Substitutions at the interface between a nanobody and a Sigma 54 modulation/S30EA-like protein

The target, a Sigma 54 modulation/S30EA-like ribosomal protein from Microbacteriaceae (possibly a single domain of it), has the sequence: MQQLTYASKSIVTTDAVTEALLDLVTAIDRQEHSEAVTVPAFTDEGVLVEAKMTLDASSELVAVPVEVAVDDEAAMNEAVASAVEDIRSRIKNNRRTVARPVIEPDPEPYNYEEF

The starting binder, a 126-residue nanobody, has the sequence: QVQLVESGGGLVQAGGSLRLSCAASGRTFSDYSMGWFRQAQGKEREFVATIFWSGRIEYYTNSVKGRFTISRDDATNTVYLQMNSLKPEDTAIYYCAAGLKSSSISDLLRGGYDYWGQGTQVTVSS

A model of the two together, with the target as the first chain:
């Protein structure tokens, strides 16, 4: 578990999520935009909550190891896998440094998946 | 003193939407973390959502994941809770709360806020 300091507050999350977030901040620094990223976070009692963080090129993240006993490991594992997959997709999109090629352009600021 | 006034509660059918508002008077919100809590009849008050004074971090209880969005407008000293895809289990009195930015996240999630509103009733019919 890592205690991650961001925006003058600390969250507790897993090593995998922390590593992915640090890589994402590095990938963002090529463009002046922000991204809202959703990650699992944990209380001091190990209760899973959802944290939504707005990151940009100026974001400063500091991670320090901590010990927190997780209340529901199955829920943690599922939330971690989903968050890491999402962050890795964002890293790829930022490293390409592309506006998505569009046939009928709408002013999309960056590559979001179409739904 | 800070006074918090909730509005926007009411009766809605399951699957519907409501937007709660919390207007604050007194001090500017730039120094406050704002939160929404709810209390169903016969249950303990529970954390719903929190937004920090910077507006860069939001926390949600897992049961409202993907359905509720907290936001703030510092120009009008107002905090909102957009509630979509409402379920009968969301029926409760919803309280707005405000606290100083120095509180730990665990304290805030346990309701360690300095100021509380009077509550607004949300009822979701099946």
């Amino acid at each position: 578990m890592q205690q991650l300091t961001y925006a003058s507050k600390s969250i507790v999350t897993t090593d995998a999520v922390t590593e992915a977030l640090l890589d994402l901040v590095t990938a963002i620094d090529r463009q002046e935009h922000s991204e809202a990223v959703t990650v699992p976070a944990f209380t001091d009692e190990g209760v899973l909550v959802e944290a939504k963080m707005t990151l940009d090129a100026s974001s400063e993240l500091v991670a320090v190891p901590v010990e927190v006993a997780v209340d529901d490991e199955a829920a943690m594992n599922e939330a971690v896998a989903s968050a890491v997959e999402d962050i890795r997709s964002r890293i790829k999109n930022n490293r390409r440094t592309v506006a998505r090629p569009v046939i009928e352009p709408d002013p999309e600021p960056y590559n979001y998946e179409e739904f | 003193q800070v006074q918090l006034v909730e509005s926007g509660g009411g009766l809605v059918q399951a699957g519907g939407s409501l937007r709660l508002s919390c207007a604050a008077s007194g001090r500017t919100f730039s120094d406050y973390s704002m939160g929404w809590f709810r209390q169903a009849q016969g249950k303990e008050r529970e954390f719903v959502a929190t937004i920090f004074w910077s507006g860069r971090i939001e926390y949600y209880t897992n049961s409202v994941k993907g359905r509720f969005t907290i936001s703030r407008d510092d120009a009008t000293n107002t905090v909102y809770l957009q509630m979509n895809s409402l379920k009968p289990e969301d029926t409760a009195i919803y309280y707005c709360a405000a606290g100083l930015k120095s509180s730990s996240i665990s304290d805030l999630l346990r309701g360690g806020y300095d100021y509380w509103g009077q509550g607004t009733q949300v009822t979701v019919s099946s």

The site comprises target strand residues Y6, K9 to I11, T43 and L48 to T54, with loop residues A7, D44 and E45. The binder's CDR2 and adjoining framework pair with target E50, K52 and T54 through backbone hydrogen bonds, while CDR3 reaches K9, D44, E45 and V49. Numbering is sequential along each chain, without an antibody scheme. All structures and binding outcomes here are computed, and none is measured. Each design is built on the best so far, called the working design.

The first design, E58L, replaces a CDR2 glutamate that packs against target K52 and shares a backbone hydrogen bond with it. Relative to the working design, it probably binds much worse, and no reliable pose emerges. Leucine could keep the backbone bond, so the loss may reflect removal of a negative charge beside the lysine.

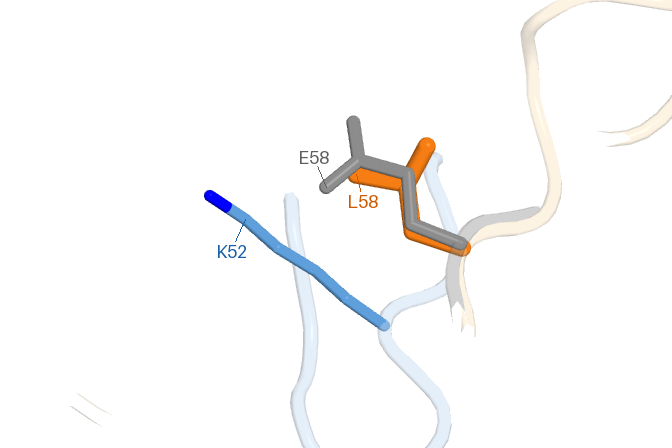
E58L beside target K52, laid onto the earlier pose, with the old side chain gray, the new one orange and target residues blue. Dashes in these pictures mark polar contacts in a single prediction; the description keeps to bonds found in a majority of the models.

G55R+I57L+E58A alters three CDR2 residues: G55 has no steady contact, I57 rests on target Y6 and A7, and E58 lies against target K52. The predicted advantage goes to the working design by a wide margin, and the variant cannot be placed with confidence. Losing the glutamate may contribute, but the effects are inseparable.

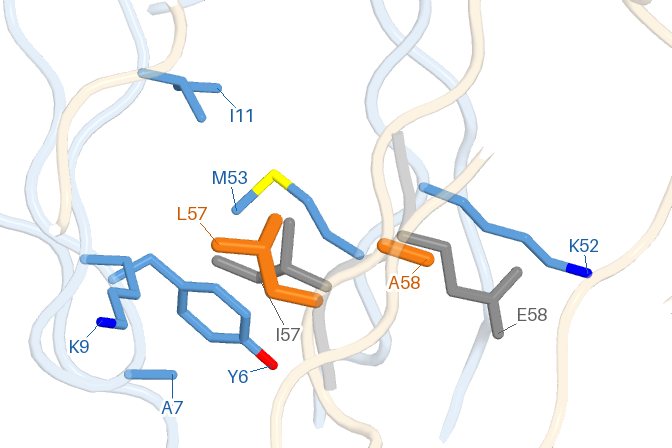
I57L and E58A with target Y6, A7, K9, I11, K52 and M53.

R110N replaces the CDR3 arginine that forms a salt bridge with target E45. The binder carrying it shows a large loss of predicted affinity and has no dependable pose. Short, neutral asparagine cannot form that bridge, which suggests that the acidic loop needs a positive partner.

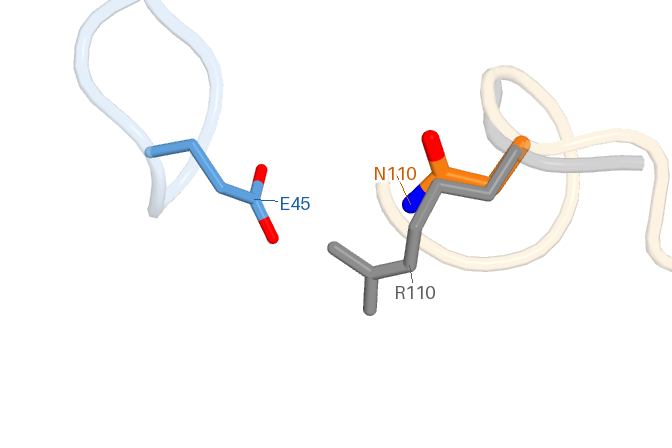
R110N with target E45.

G55R+R56T+E58R changes the binder's G55 and E58 along with R56, which packs on target Y6, hydrogen-bonds to Y6 and T54, and forms a salt bridge with target D56. The complex is predicted to form far less readily, and its geometry is unresolved. Removing that bridge and placing a positive charge beside target K52 are both plausible causes.

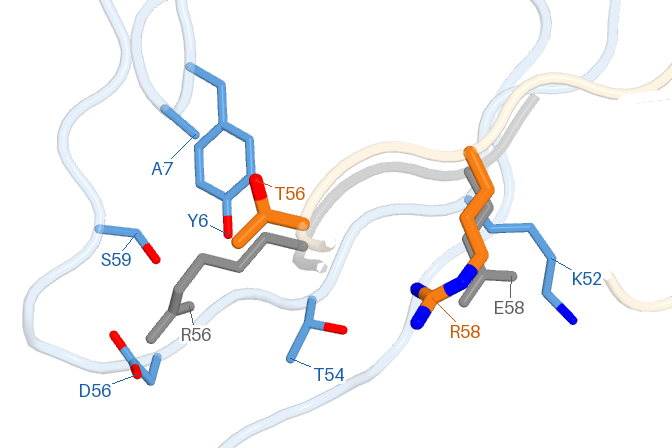
R56T and E58R with target Y6, A7, K52, T54, D56 and S59.

I57F exchanges the CDR2 isoleucine on target Y6 and A7 for an aromatic residue. For this variant, binding probably deteriorates sharply, and no credible pose is found. Both side chains are hydrophobic, so the ring's size or shape is the likely difficulty.

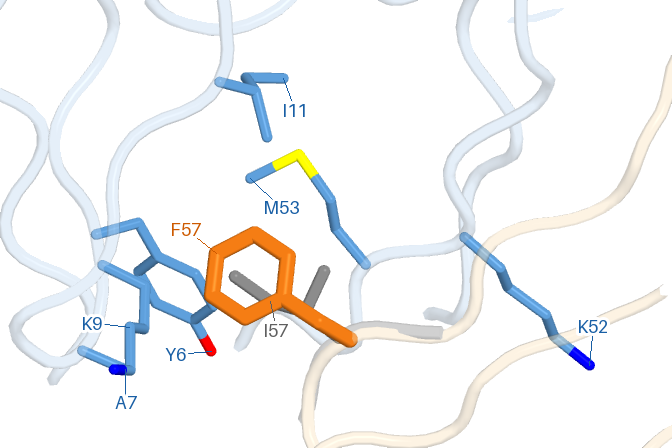
I57F with target Y6, A7, K9, I11, K52 and M53.

In Y59G+S102N+L109F, the original CDR2 tyrosine covers target I11, V49 and A51, while in CDR3 S102 grazes target K9 and L109 packs against target V49. With these substitutions, predicted binding weakens greatly and the pose becomes uncertain. Glycine would uncover the hydrophobic patch and phenylalanine might crowd it, though neither is tested alone.

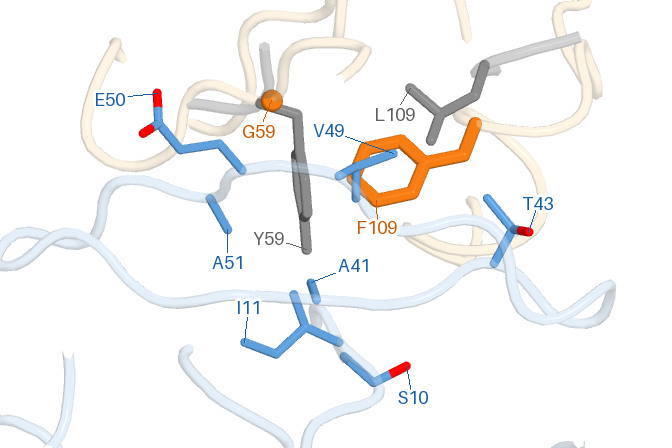
Y59G and L109F with target S10, I11, A41, T43, V49, E50 and A51.

S106W replaces a CDR3 serine that hydrogen-bonds to the backbone and side chain of target D44. Relative to the working design, it probably binds much worse, with no trustworthy pose. Tryptophan lacks the hydroxyl and is presumably too bulky to sit so near the loop.

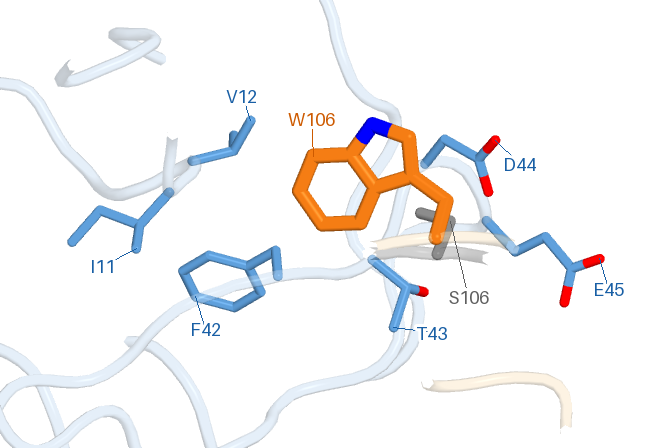
S106W with target I11, V12, F42, T43, D44 and E45.

F52M+G55A+K101E changes the binder's F52, which packs on target K9, its contact-free G55, and its K101, whose backbone hydrogen-bonds to target K9. The predicted advantage lies with the variant, which becomes the working design. Binder M52 retains the K9 contact and A55 packs against target Y6 and K9, while E101 has no steady partner. Elsewhere, binder R56 loses its packing on target Y6 and a hydrogen bond to the T54 backbone, and binder Y59 leaves target V49. Closer packing or more favorable charge near K9 could explain the gain, but no single substitution can be credited.

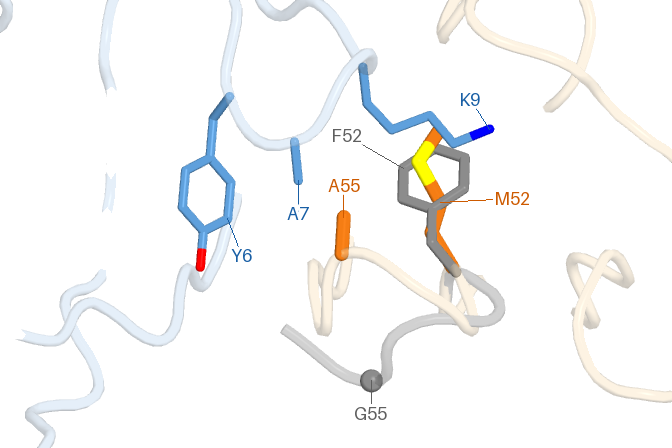
G55A and F52M with target Y6, A7 and K9, the old binder laid onto the new pose.

S54T+R56S+Y59H again concerns CDR2, where S54 brushes target K9, R56 now only skims target K52 to T54, and Y59 packs on target I11 and A51. This binder shows a large drop in predicted affinity and adopts no clear pose. The more polar histidine may suit the hydrophobic patch poorly, although the other substitutions could share responsibility.

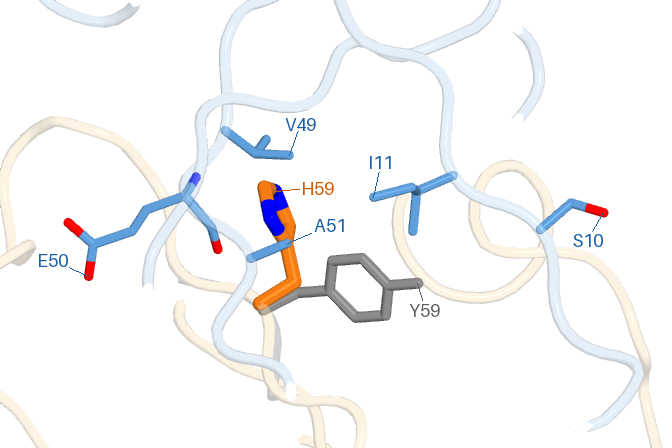
Y59H laid onto the earlier pose, with target S10, I11, V49, E50 and A51.

Y59F removes only the hydroxyl from the ring lying on target I11 and A51. Upon this substitution, the complex is predicted to form far more readily, and the variant becomes the working design. F59 packs on the same residues, so its contacts do not explain the gain. Plausibly, it covers the nonpolar surface without the cost of burying a polar group.

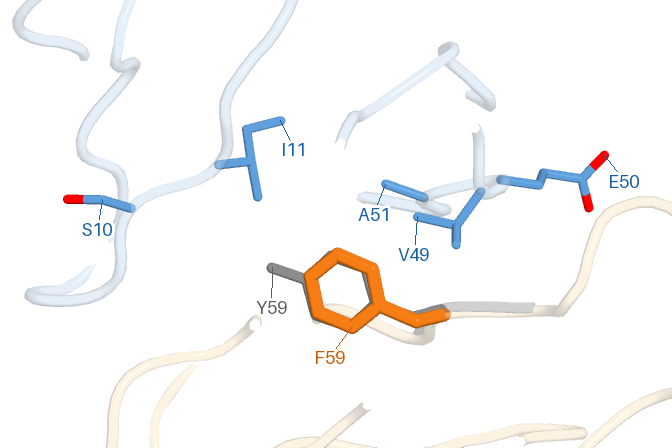
Y59F with target S10, I11, V49, E50 and A51.

E58K reverses the charge of the binder residue that packs and pairs with target K52. For this variant, binding probably deteriorates greatly. The backbone hydrogen bond survives but the packing disappears, consistent with repulsion between the two lysines.

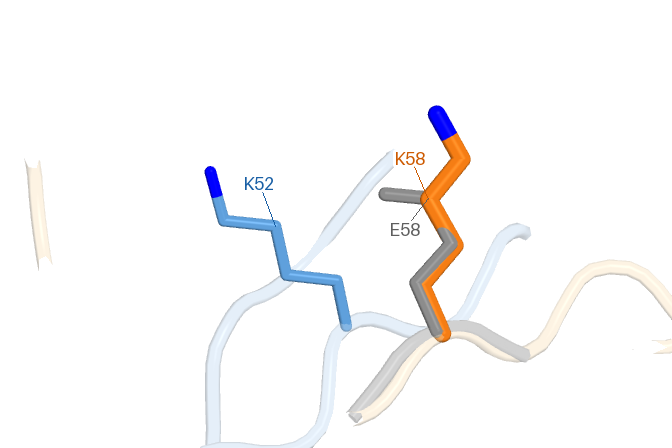
E58K with target K52.

R56Y replaces a binder arginine whose steady contact in the working design is a backbone hydrogen bond with target T54. With this substitution, predicted binding weakens. Y56 makes only glancing contact with target K52, M53 and T54, suggesting that the side chain influences how well the neighboring backbones pair.

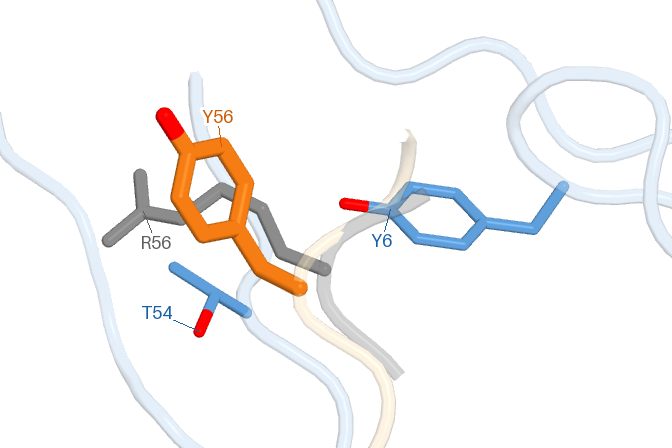
R56Y with target Y6 and T54.

S54M+E101Q+S106G alters the binder's S54, now lightly touching target A7, its E101, now bonded through its backbone to target K9, and its S106, which packs on target D44 and hydrogen-bonds to that residue's backbone. Relative to the working design, it probably binds much worse. None of the new residues holds a steady contact, and binder L109 loses target V49. CDR3 appears to loosen, though the responsible substitution is unknown.

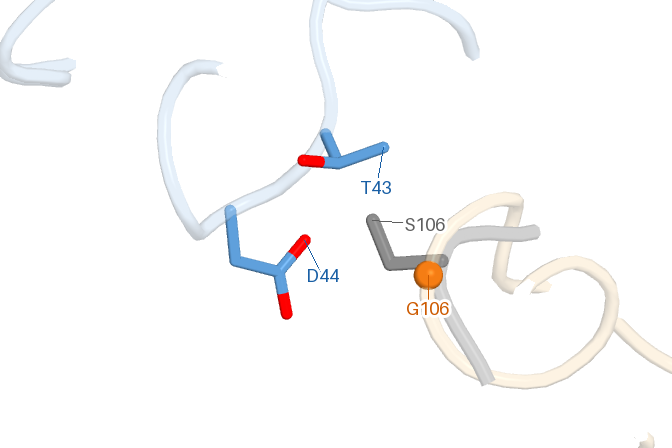
S106G with target T43 and D44.

I105D puts an acid in place of the CDR3 isoleucine that packs against target K9. In predicted binding, the advantage goes to the working design. D105 merely brushes target K9 and S10. Despite the opposite charges, this position seems better served by nonpolar contact with the lysine's hydrocarbon stem.

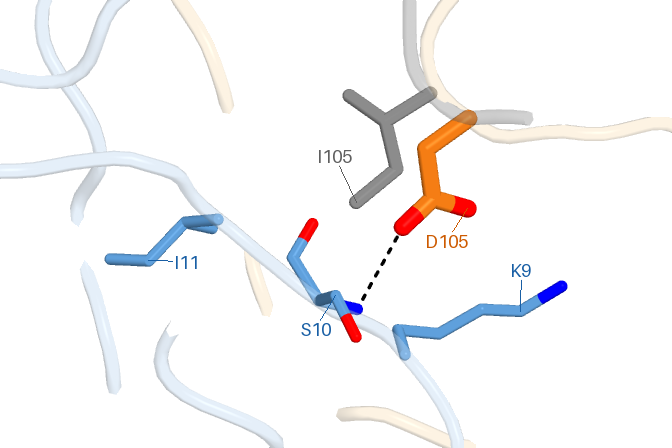
I105D with target K9, S10 and I11.

E58Q+F59W+S106R changes the binder residues facing target K52, the I11 and A51 patch, and D44, respectively. The variant shows a large loss of predicted affinity and yields no reliable pose. Neutralizing the glutamate, enlarging the ring and replacing the small serine could each disturb the fit.

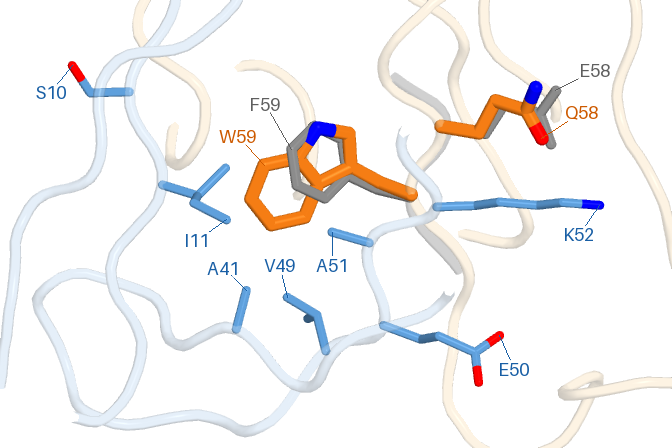
F59W and E58Q with target S10, I11, A41, V49, E50, A51 and K52.

I57L+F59Y+S102Y replaces the binder's I57 on target Y6, F59 on target I11 and A51, and S102 at the fringe of target K9. The complex is predicted to form less readily. L57 reaches target Y6, K9, I11 and M53, and the Y102 backbone hydrogen-bonds to K9, but Y59 keeps only A51. Broader contact thus brings no net benefit, perhaps because the hydroxyl returns at position 59.

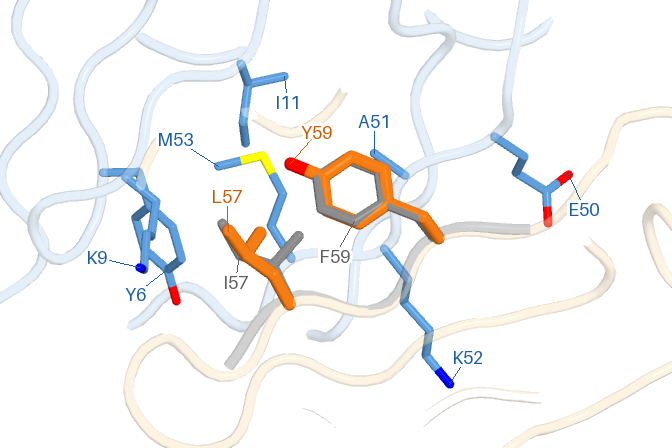
I57L and F59Y with target Y6, K9, I11, E50, A51, K52 and M53.

E58Y+F59L+S106A substitutes the binder's glutamate at target K52, its ring on target I11 and A51, and its serine at target D44. Binding probably deteriorates severely, and the pose is left undetermined. A charge, an aromatic surface and a hydroxyl vanish together, so their contributions cannot be separated.

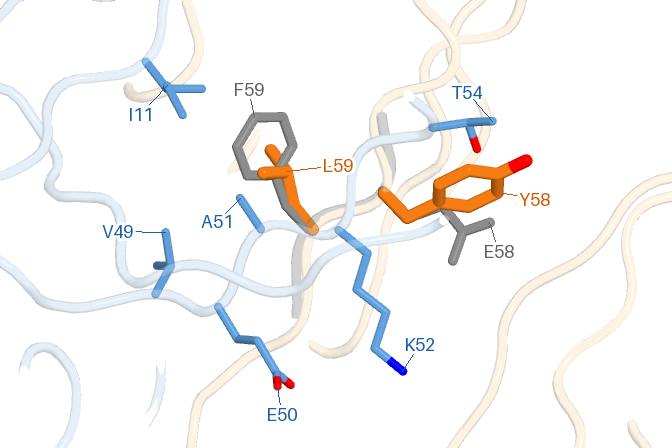
E58Y and F59L with target I11, V49, E50, A51, K52 and T54.

E58R introduces arginine where the binder's glutamate packs and pairs with target K52. With this substitution, predicted binding weakens greatly. As with lysine, the backbone bond persists without the packing, again suggesting that like charges are poorly tolerated here.

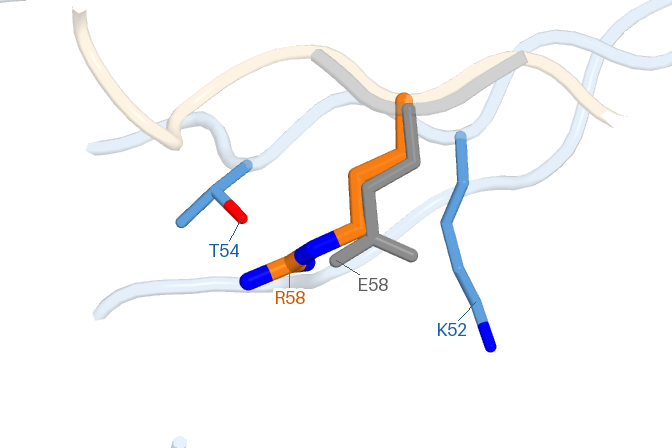
E58R with target K52 and T54.

The best design overall carries F52M+G55A+K101E+Y59F. It is predicted to bind far better than the starting nanobody, although its modelled interface is only moderately confident.

Its sequence is: QVQLVESGGGLVQAGGSLRLSCAASGRTFSDYSMGWFRQAQGKEREFVATIMWSARIEFYTNSVKGRFTISRDDATNTVYLQMNSLKPEDTAIYYCAAGLESSSISDLLRGGYDYWGQGTQVTVSS

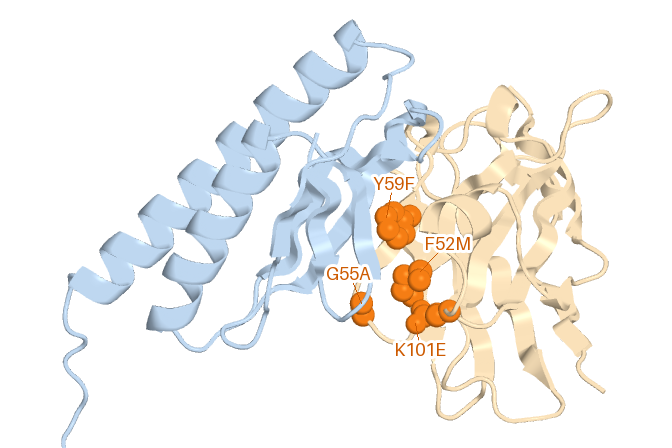
The final complex, with the target pale blue, the binder pale orange and side chains that differ from the start as orange spheres.

The predictions favor a binder that pairs its backbone at positions 56, 58 and 60 with target T54, K52 and E50. Along this stretch, they prefer arginine to tyrosine at 56, isoleucine to phenylalanine at 57 against target Y6, and glutamate at 58 beside target K52. Phenylalanine at 59 suits target I11 and A51 best among the residues tried, with binder L109 covering nearby V49. Around target K9, they favor a nonpolar side chain at 105 and the combination of M52, A55 and E101, whose individual contributions remain unknown. At the acidic loop, they favor a small hydroxyl-bearing residue at 106 and arginine at 110, which forms salt bridges with target D44 and E45 in the final model. The changes to avoid are a positive or neutral replacement at 58, a hydroxyl on the ring at 59, bulky rings at 57 or 106, aspartate at 105, and loss of the positive charge at 110.